The binder, an antibody Fv, covered a patch of the betaproteobacterial FAD assembly factor SdhE where a basic helix with a tryptophan led through an arginine- and glycine-containing loop into helical leucines and acidic residues.

SdhE: MTAYDPIELKRIRWRSRRGLLELDLVLEKFFAGPFDQLAPAQIDAYRRLLDLPDTDFLDVVNGKADLDDSELMAIVAILRSL

Starting Fv: VH: QVQLQESGPGLVKPSETLSLTCTVSGFSVSPYLNHWVRQAPGKGLEWLGVIFVTGSTFYNTPFTSRLTISVDTSKNQFSLKLSSVTAADTAVYYCARAERRAFDHWGQGTLVTVSS VL: EIVLTQSPDFQSVTPKEKVTITCRASQSVRNDYHWYQQKPDQSPKLLIKHASTLQSGIPSRFSGSGSGTDFTLTINSLEAEDAATYYCQQYDLSPITFGQGTKLEIK

Backbone model:
């Protein structure tokens, strides 16, 4: 079983601080438990969500927009439940 | 129109605590995404740490045991405390604000000299 | 920690010439890579953000390019007021780091 790269985990946590209070509160809940349950491929999908502009990311998390990518939307479903 | 201004004592004795405040003006919400950066005379820029919108802080590794960054929302200020200072802590201290992860606003800087 | 190494450390240049400053990162960074100008006794000023985006109010003679580990700041026709120290900076991984600086002087 291959562990996810610790440096990349540190980068992911750092880049998850976006500067929008509503978004950052959801992401803090995500890192309080649900993130630790992700498989490596799901972590890779979350990494790709971090490439969204902050307001687009918030809109997706709030259900105002969807993404055309089933792997990303699986992570979005988790974020929306928090 | 966002303006940042550092204030605090310019001289601190060795082993004491360096304490600085940054006042944010033109700001319609609580001061967030505020960083402290310093520059020793004739040297480059060194990042010290940040306080995020949720109140979480991150400190540069050499400072984790000595540095505290905090916010006073009633005064629209954020503060730096650096304990156990030595001459190596002599520097110009800047507060800086990041927008989309780039420092687009900087204070004027304040020189702090650590000397007996 | 991502180390940023600038080249050159110092350059004496003639007005109207093209100047290129490079910055190399010890590991790949995304587009969270920025350039600052600092004149003596002044605060740093943001020039280029996200590798190539010109900050509002900055003259178009400044440009940035690069990706991955190698980044370039270009001043296409140097003006006298461009004499300053220039810093690259990354925000991709904590701790935030700056290059050591490149000082430009006018001949």
């Amino acid at each position: 079983m291959t562990a996810y790269d610790p440096i990349e985990l540190k980068r992911i946590r750092w880049r998850s601080r976006r500067g929008l209070l509503e978004l950052d509160l959801v992401l803090e809940k995500f890192f309080a438990g649900p993130f630790d349950q992700l498989a490596p491929a799901q972590i890779d999908a979350y990494r790709r969500l971090l490439d969204l502009p902050d307001t687009d990311f918030l809109d997706v998390v709030n259900g105002k927009a969807d993404l055309d990518d089933s792997e990303l939307m699986a992570i979005v479903a988790i974020l929306r439940s928090l | 129109q966002v303006q940042l201004q550092e204030s605090g004592p310019g001289l601190v004795k060795p082993s004491e605590t360096l304490s600085l405040t940054c006042t944010v003006s033109g700001f319609s919400v609580s001061p967030y995404l505020n960083h402290w950066v310093r520059q020793a005379p004739g040297k480059g820029l060194e990042w010290l740490g940040v306080i995020f919108v949720t109140g979480s802080t991150f400190y540069n590794t050499p400072f984790t045991s000595r540095l505290t960054i905090s916010v006073d929302t009633s005064k629209n200020q954020f503060s730096l405390k650096l304990s156990s200072v030595t001459a190596a802590d002599t520097a110009v201290y800047y507060c800086a604000r990041a927008e989309r992860r780039a420092f687009d606003h900087w204070g004027q800087g304040t020189l702090v000299t650590v000397s007996s | 920690e991502i180390v940023l190494t600038q080249s050159p450390d110092f350059q004496s240049v003639t007005p109207k010439e093209k100047v290129t400053i490079t910055c190399r990162a010890s590991q790949s960074v995304r587009n969270d890579y920025h350039w600052y100008q600092q004149k003596p006794d002044q605060s740093p000023k943001l020039l280029i953000k996200h590798a190539s985006t010109l900050q509002s109010g900055i003259p178009s003679r400044f440009s940035g390019s690069g990706s991955g580990t190698d980044f370039t700041l270009t001043i296409n026709s140097l003006e006298a007021e461009d004499a300053a120290t220039y810093y690259c900076q990354q925000y991709d991984l904590s701790p935030i780091t700056f290059g050591q600086g490149t000082k430009l002087e006018i001949k």

All structures and binding outcomes here were computed predictions, and none was measured in an assay. Numbering is sequential along each chain. Binder residues are marked VH or VL, and unmarked residues belong to SdhE. The parent was the best design at the time of each trial.

## Trial 1: VH 54, VL 32 and 95

The short version for VH threonine 54 to phenylalanine, VL aspartate 32 to glutamine and VL proline 95 to glutamate: much worse predicted binding. In the parent, VH Thr54 hydrogen-bonded to Glu28 and VL Asp32 paired with Arg15. Losing either could have hurt, but the variant could not be placed reliably, and no mutation could be singled out.

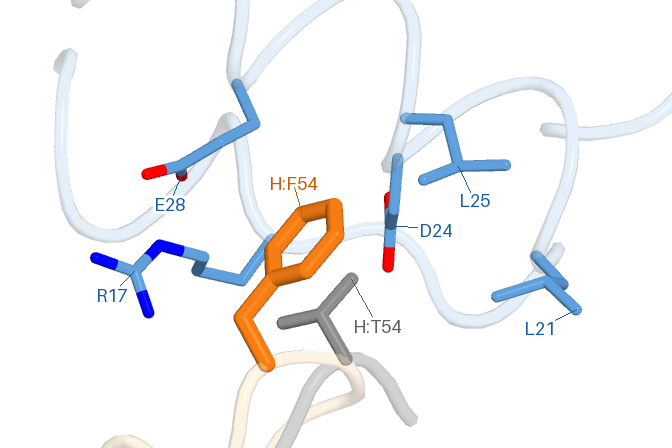
VH threonine 54 to phenylalanine, with the old side chain gray, the new one orange, and SdhE Asp24, Leu25 and Glu28 blue. In every panel, a dashed line is a polar contact in that particular model; the text goes by what most predictions agree on, which may be fewer bonds.

## Trial 2: VH 52

VH phenylalanine 52 to leucine was expected to lower affinity. The ring had rested against Trp14 and Arg17. Leucine may have matched those flat groups less well, though its placement was uncertain.

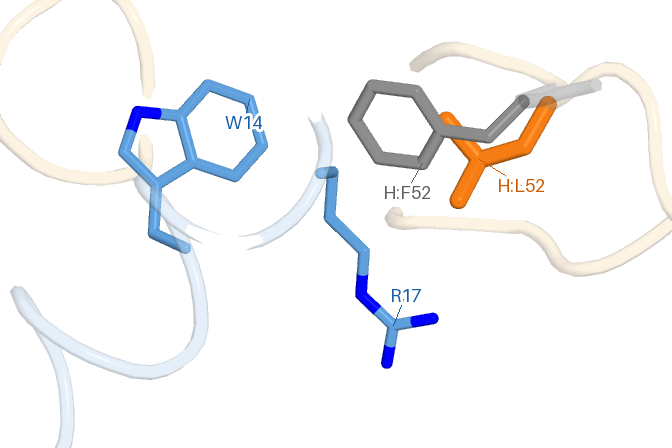
VH phenylalanine 52 to leucine, overlaid on the parent's pose, with Trp14 and Arg17.

## Trial 3: VH 54

VH threonine 54 to isoleucine was modeled, and it appeared to leave binding unaffected. Isoleucine lay against Arg17, Leu25 and Glu28, while the hydrogen bonds from VH Thr54 and VH Ser56 to Glu28 disappeared. Nonpolar contact may have compensated. The parent was kept.

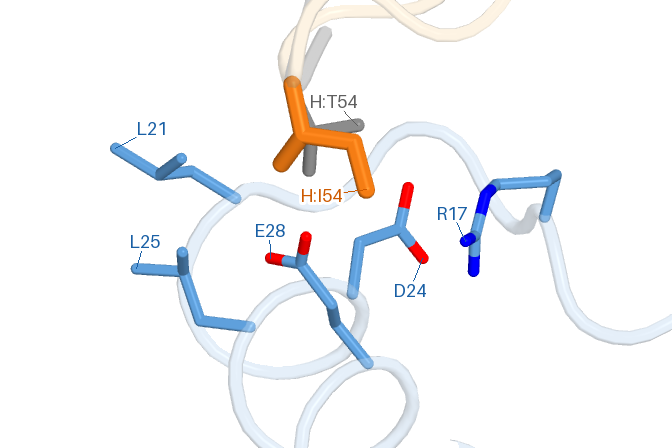
VH threonine 54 to isoleucine, with Arg17, Leu25 and Glu28.

## Trial 4: VH 56

VH serine 56 to glutamate yielded a binder predicted to match the parent, and was not kept. A salt bridge to Arg17 replaced the hydrogen bond to Glu28, but VL Asp32 lost its bridge to Arg15, perhaps cancelling the gain.

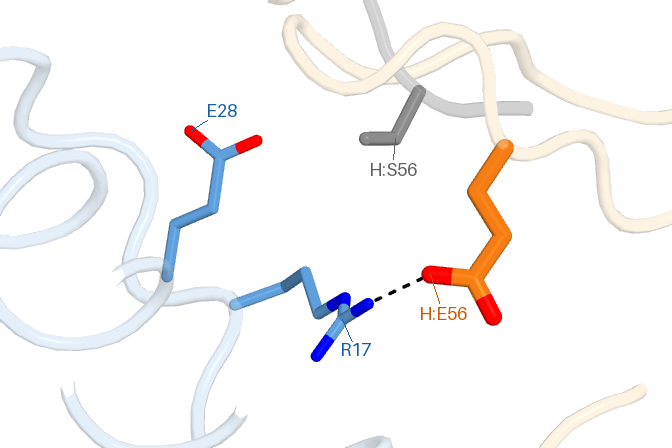
VH serine 56 to glutamate, with Arg17 and Glu28.

## Trial 5: VH 50, 52 and 53

For VH valine 50 to isoleucine, VH phenylalanine 52 to tryptophan and VH valine 53 to phenylalanine, the prediction was essentially no change. The binder shifted, and VH 50 and 52 largely left Trp14. VH Trp52 hydrogen-bonded to Glu28, and VH Phe53 lay along Asp24, Leu25 and Glu28. The bulkier set seemed merely to exchange contacts, and the parent stayed.

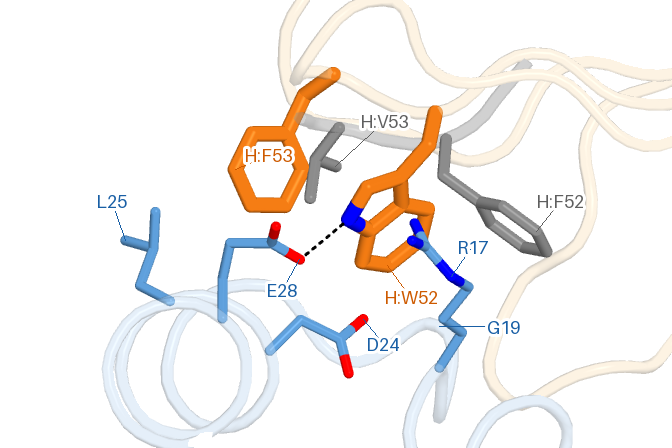
VH valine 53 to phenylalanine and VH phenylalanine 52 to tryptophan near Arg17, Asp24 and Glu28, with the parent overlaid on the new pose.

## Trial 6: VL 92

VL aspartate 92 to proline was expected to lower affinity sharply. The aspartate had bridged Arg11 and Arg15. No dependable arrangement emerged for the variant, but proline removed the charge and may also have distorted CDR-L3.

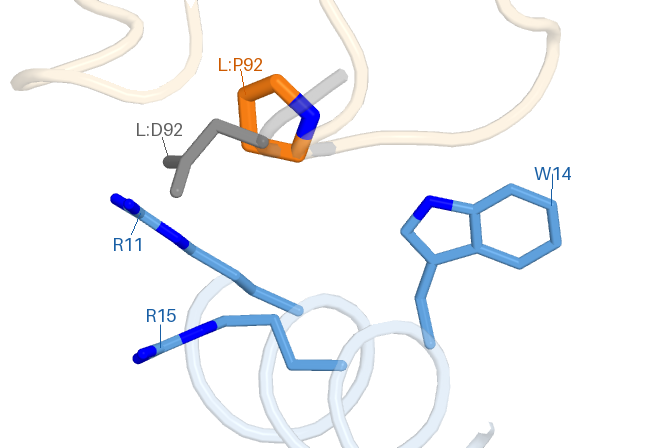
VL aspartate 92 to proline, with Arg11, Trp14 and Arg15.

## Trial 7: VH 58

When modeled, VH phenylalanine 58 to aspartate appeared to enhance binding greatly, and the variant became the parent. The ring had contacted Trp14 and Arg17, whereas aspartate only grazed Trp14. Elsewhere, VH Pro31 settled against Gly19 and Leu20. A small acid may have suited the basic surroundings, but no new salt bridge appeared, and the contacts did not fully explain the gain.

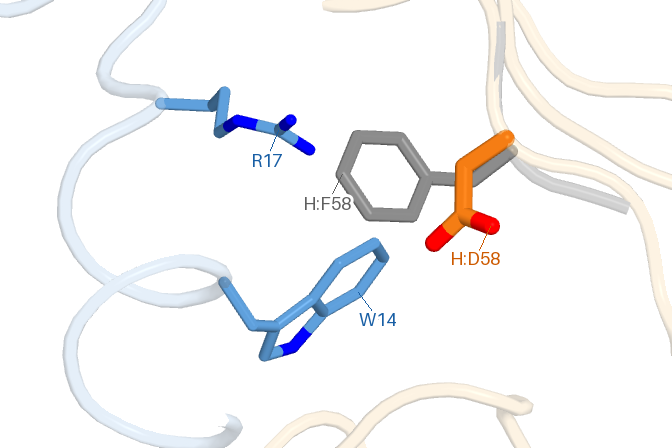
VH phenylalanine 58 to aspartate, with Trp14 and Arg17.

## Trial 8: VL 92

VL aspartate 92 to tryptophan yielded a binder predicted to be looser. Tryptophan leaned on Arg15 and made a backbone hydrogen bond to Trp14, and the binder shifted, drawing CDR-H1 off Gly19. As with proline, losing the salt bridges to Arg11 and Arg15 was a plausible cost.

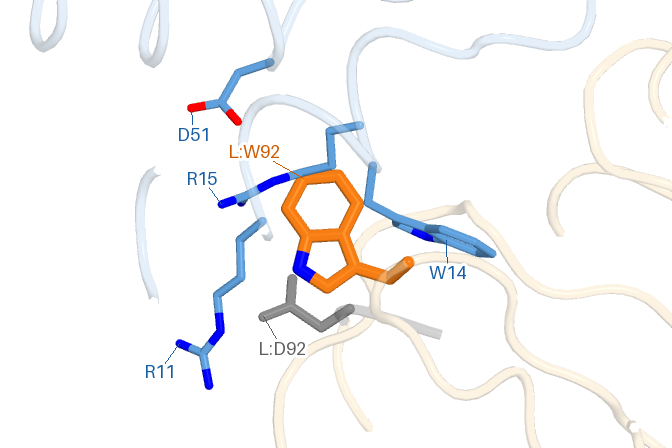
VL aspartate 92 to tryptophan, with Arg11, Trp14 and Arg15.

## Trial 9: VL 32, 92 and 94

The short version for VL aspartate 32 to glutamine, VL aspartate 92 to tryptophan and VL serine 94 to methionine: much worse computed binding. Two acids facing the basic helix were removed, and a small residue against Trp14 was enlarged. Lost charge pairing probably contributed, although the modeled complex was too uncertain to tell.

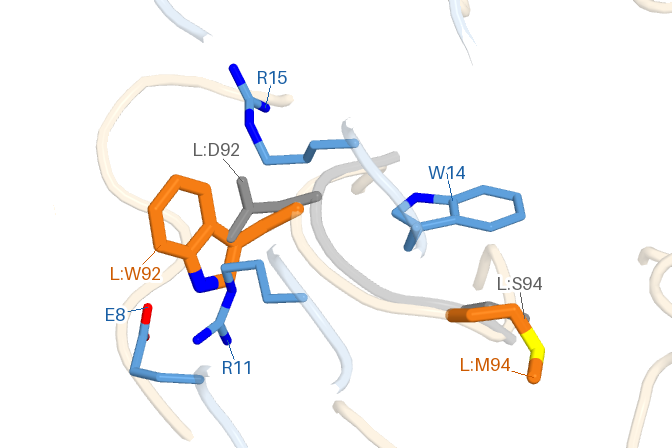
VL aspartate 92 to tryptophan and VL serine 94 to methionine, overlaid on the parent's pose, with Arg11, Trp14 and Arg15.

## Trial 10: VH 52

VH phenylalanine 52 to glutamine was expected to raise affinity, and was carried forward. Glutamine gave up Trp14 but stayed against Arg17 and hydrogen-bonded to both Arg17 and Asp24. The VH Thr57 backbone also bonded to Arg17. An amide can both donate and accept hydrogen bonds, which may explain why it fared better than leucine.

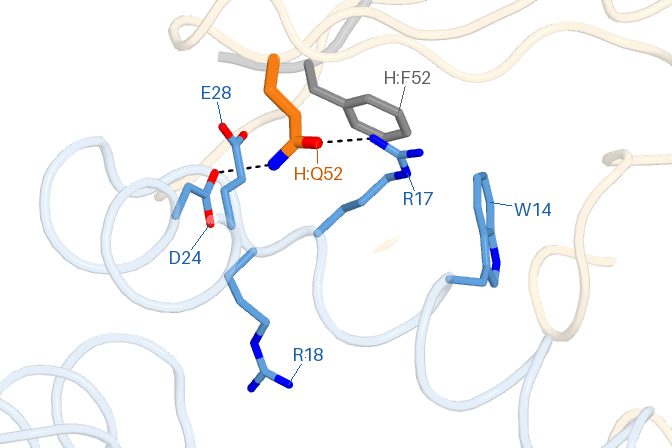
VH phenylalanine 52 to glutamine, with Trp14, Arg17 and Asp24.

## Trial 11: VH 31 and 52, VL 93

Modeled together, VH proline 31 to glycine, VH glutamine 52 to tryptophan and VL leucine 93 to aspartate appeared to impair binding severely. VL Asp93 gained a salt bridge to Arg11, but VH 52 lost its hydrogen bonds and VH 31 left Gly19, Leu20 and Asp54. The binder shifted, and VH Thr54 lost its hold on Asp24, Leu25 and Glu28. This disruption of CDR-H2 may have outweighed the gains.

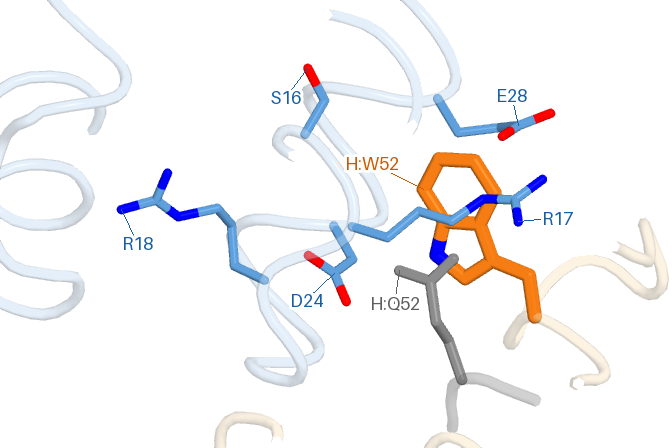
VH glutamine 52 to tryptophan, with Arg17, Asp24 and Glu28.

## Trial 12: VH 33

VH leucine 33 to isoleucine yielded a much looser binder in the prediction. Leucine had reached both Arg17 and Gly19, while isoleucine, branched nearer the backbone, reached only Gly19. That small difference hardly explained so large a drop.

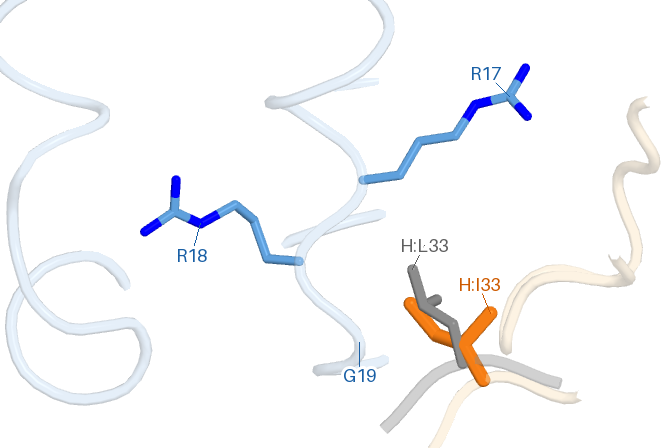
VH leucine 33 to isoleucine, with Arg17, Arg18 and Gly19.

## Trial 13: VH 31 and 57, VL 91

For VH proline 31 to leucine, VH threonine 57 to glutamate and VL tyrosine 91 to lysine, the prediction was worse binding. VH Leu31 kept Leu20 but lost Gly19 and Asp54. Backbone hydrogen bonds survived at the other two positions, but VL Lys91 did not replace the ring's contact with Trp14. Either loss could have mattered.

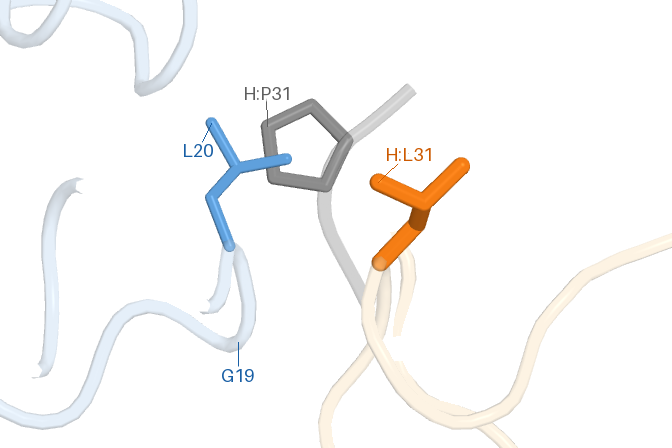
VH proline 31 to leucine near Gly19 and Leu20, with the parent overlaid on the new pose.

## Trial 14: VH 31 and 33, VL 33

VH proline 31 to glycine, VH leucine 33 to isoleucine and VL tyrosine 33 to leucine were together expected to raise affinity, and all were carried forward. VH Gly31 only brushed Gly19, VH Ile33 again missed Arg17, and VL 33 made no consistent target contact before or after. VH Val53 regained Gly19 and Asp24, and VL Gln27 bonded to Arg11 again, while VH Gln52 lost its hydrogen bonds. Since VH Ile33 alone had fared badly, its companions perhaps changed how the loops sat, but the contacts left the reason open.

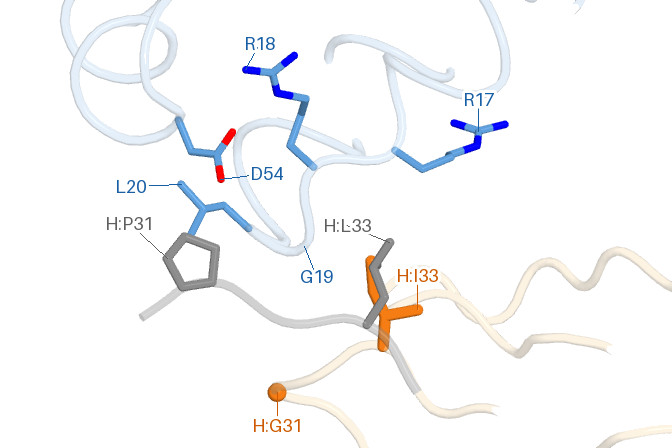
VH leucine 33 to isoleucine and VH proline 31 to glycine, with Arg17, Gly19, Leu20 and Asp54.

## Trial 15: VL 91

VL tyrosine 91 to arginine was modeled, and it appeared to impair binding greatly. Arginine kept the Trp14 contacts and added a hydrogen bond to the Arg17 backbone. However, it brought positive charge to a basic surface, and VH Arg101 now lay near Arg18, so repulsion was a likely cause.

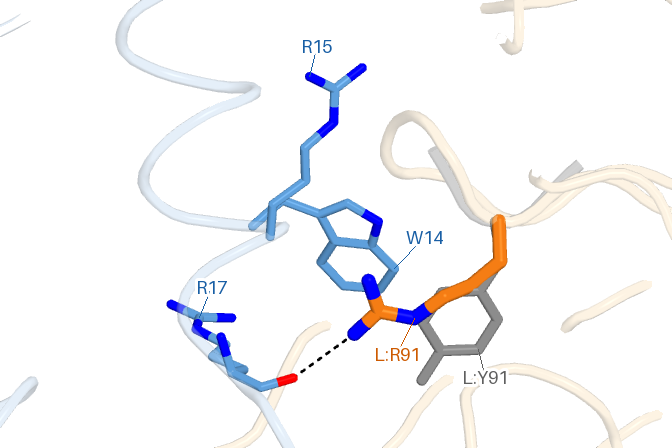
VL tyrosine 91 to arginine, with Trp14, Arg15 and Arg17.

## Trial 16: VH 56 and 58, VL 91

VH serine 56 to threonine, VH aspartate 58 to histidine and VL tyrosine 91 to serine yielded a binder predicted to be far looser. VH Thr56 only skimmed Glu28, and VH His58 met Trp14 and Arg17 much as phenylalanine had. VL Ser91 kept just the backbone bond to Trp14. The binder shifted, losing further contacts with Trp14 and Gly19. Removing the acid, the tyrosine ring or both may have been responsible.

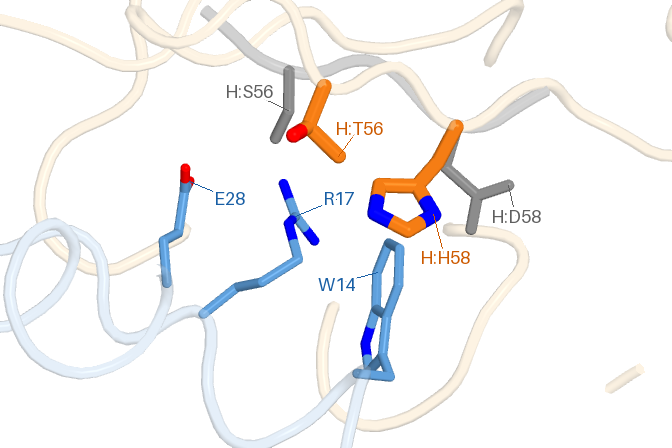
VH aspartate 58 to histidine and VH serine 56 to threonine, with Trp14, Arg17 and Glu28.

## The resulting design

The best design came from trial 14 and was predicted to bind far better than the start. It carried VH Gly31, VH Ile33, VH Gln52, VH Asp58 and VL Leu33.

Final Fv: VH: QVQLQESGPGLVKPSETLSLTCTVSGFSVSGYINHWVRQAPGKGLEWLGVIQVTGSTDYNTPFTSRLTISVDTSKNQFSLKLSSVTAADTAVYYCARAERRAFDHWGQGTLVTVSS VL: EIVLTQSPDFQSVTPKEKVTITCRASQSVRNDLHWYQQKPDQSPKLLIKHASTLQSGIPSRFSGSGSGTDFTLTINSLEAEDAATYYCQQYDLSPITFGQGTKLEIK

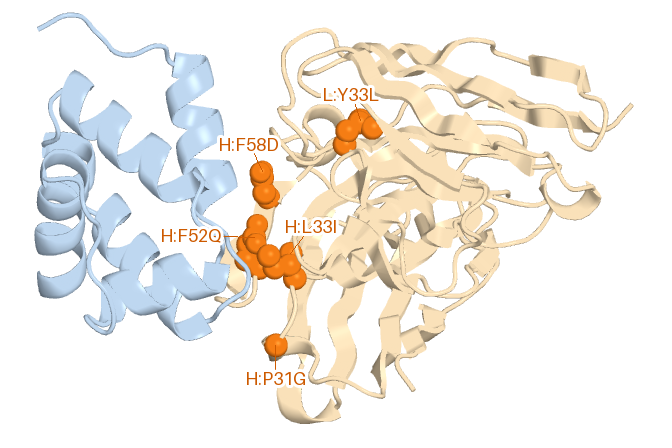
The final complex, with SdhE pale blue, the Fv pale orange and side chains that differ from the start as orange spheres.

The predictions favored surrounding SdhE Trp14 with an aromatic ring at VL 91 and smaller side chains at VH 50, VL 94 and VL 96. They favored aspartate at VL 92, facing Arg11, and at VH 58. In CDR-H2, glutamine was preferred at VH 52 beside Arg17, while VH Val53 and VH Thr54 covered the helix from Leu21 to Glu28. Isoleucine at VH 54 and glutamate at VH 56 were tolerated.

The predictions disfavored positive charge at VL 91, removing the acid at VL 92 and leucine at VH 52. At VH 33, over Gly19, isoleucine was favored only together with VH Gly31 and VL Leu33, so those three mutations are best treated as a set.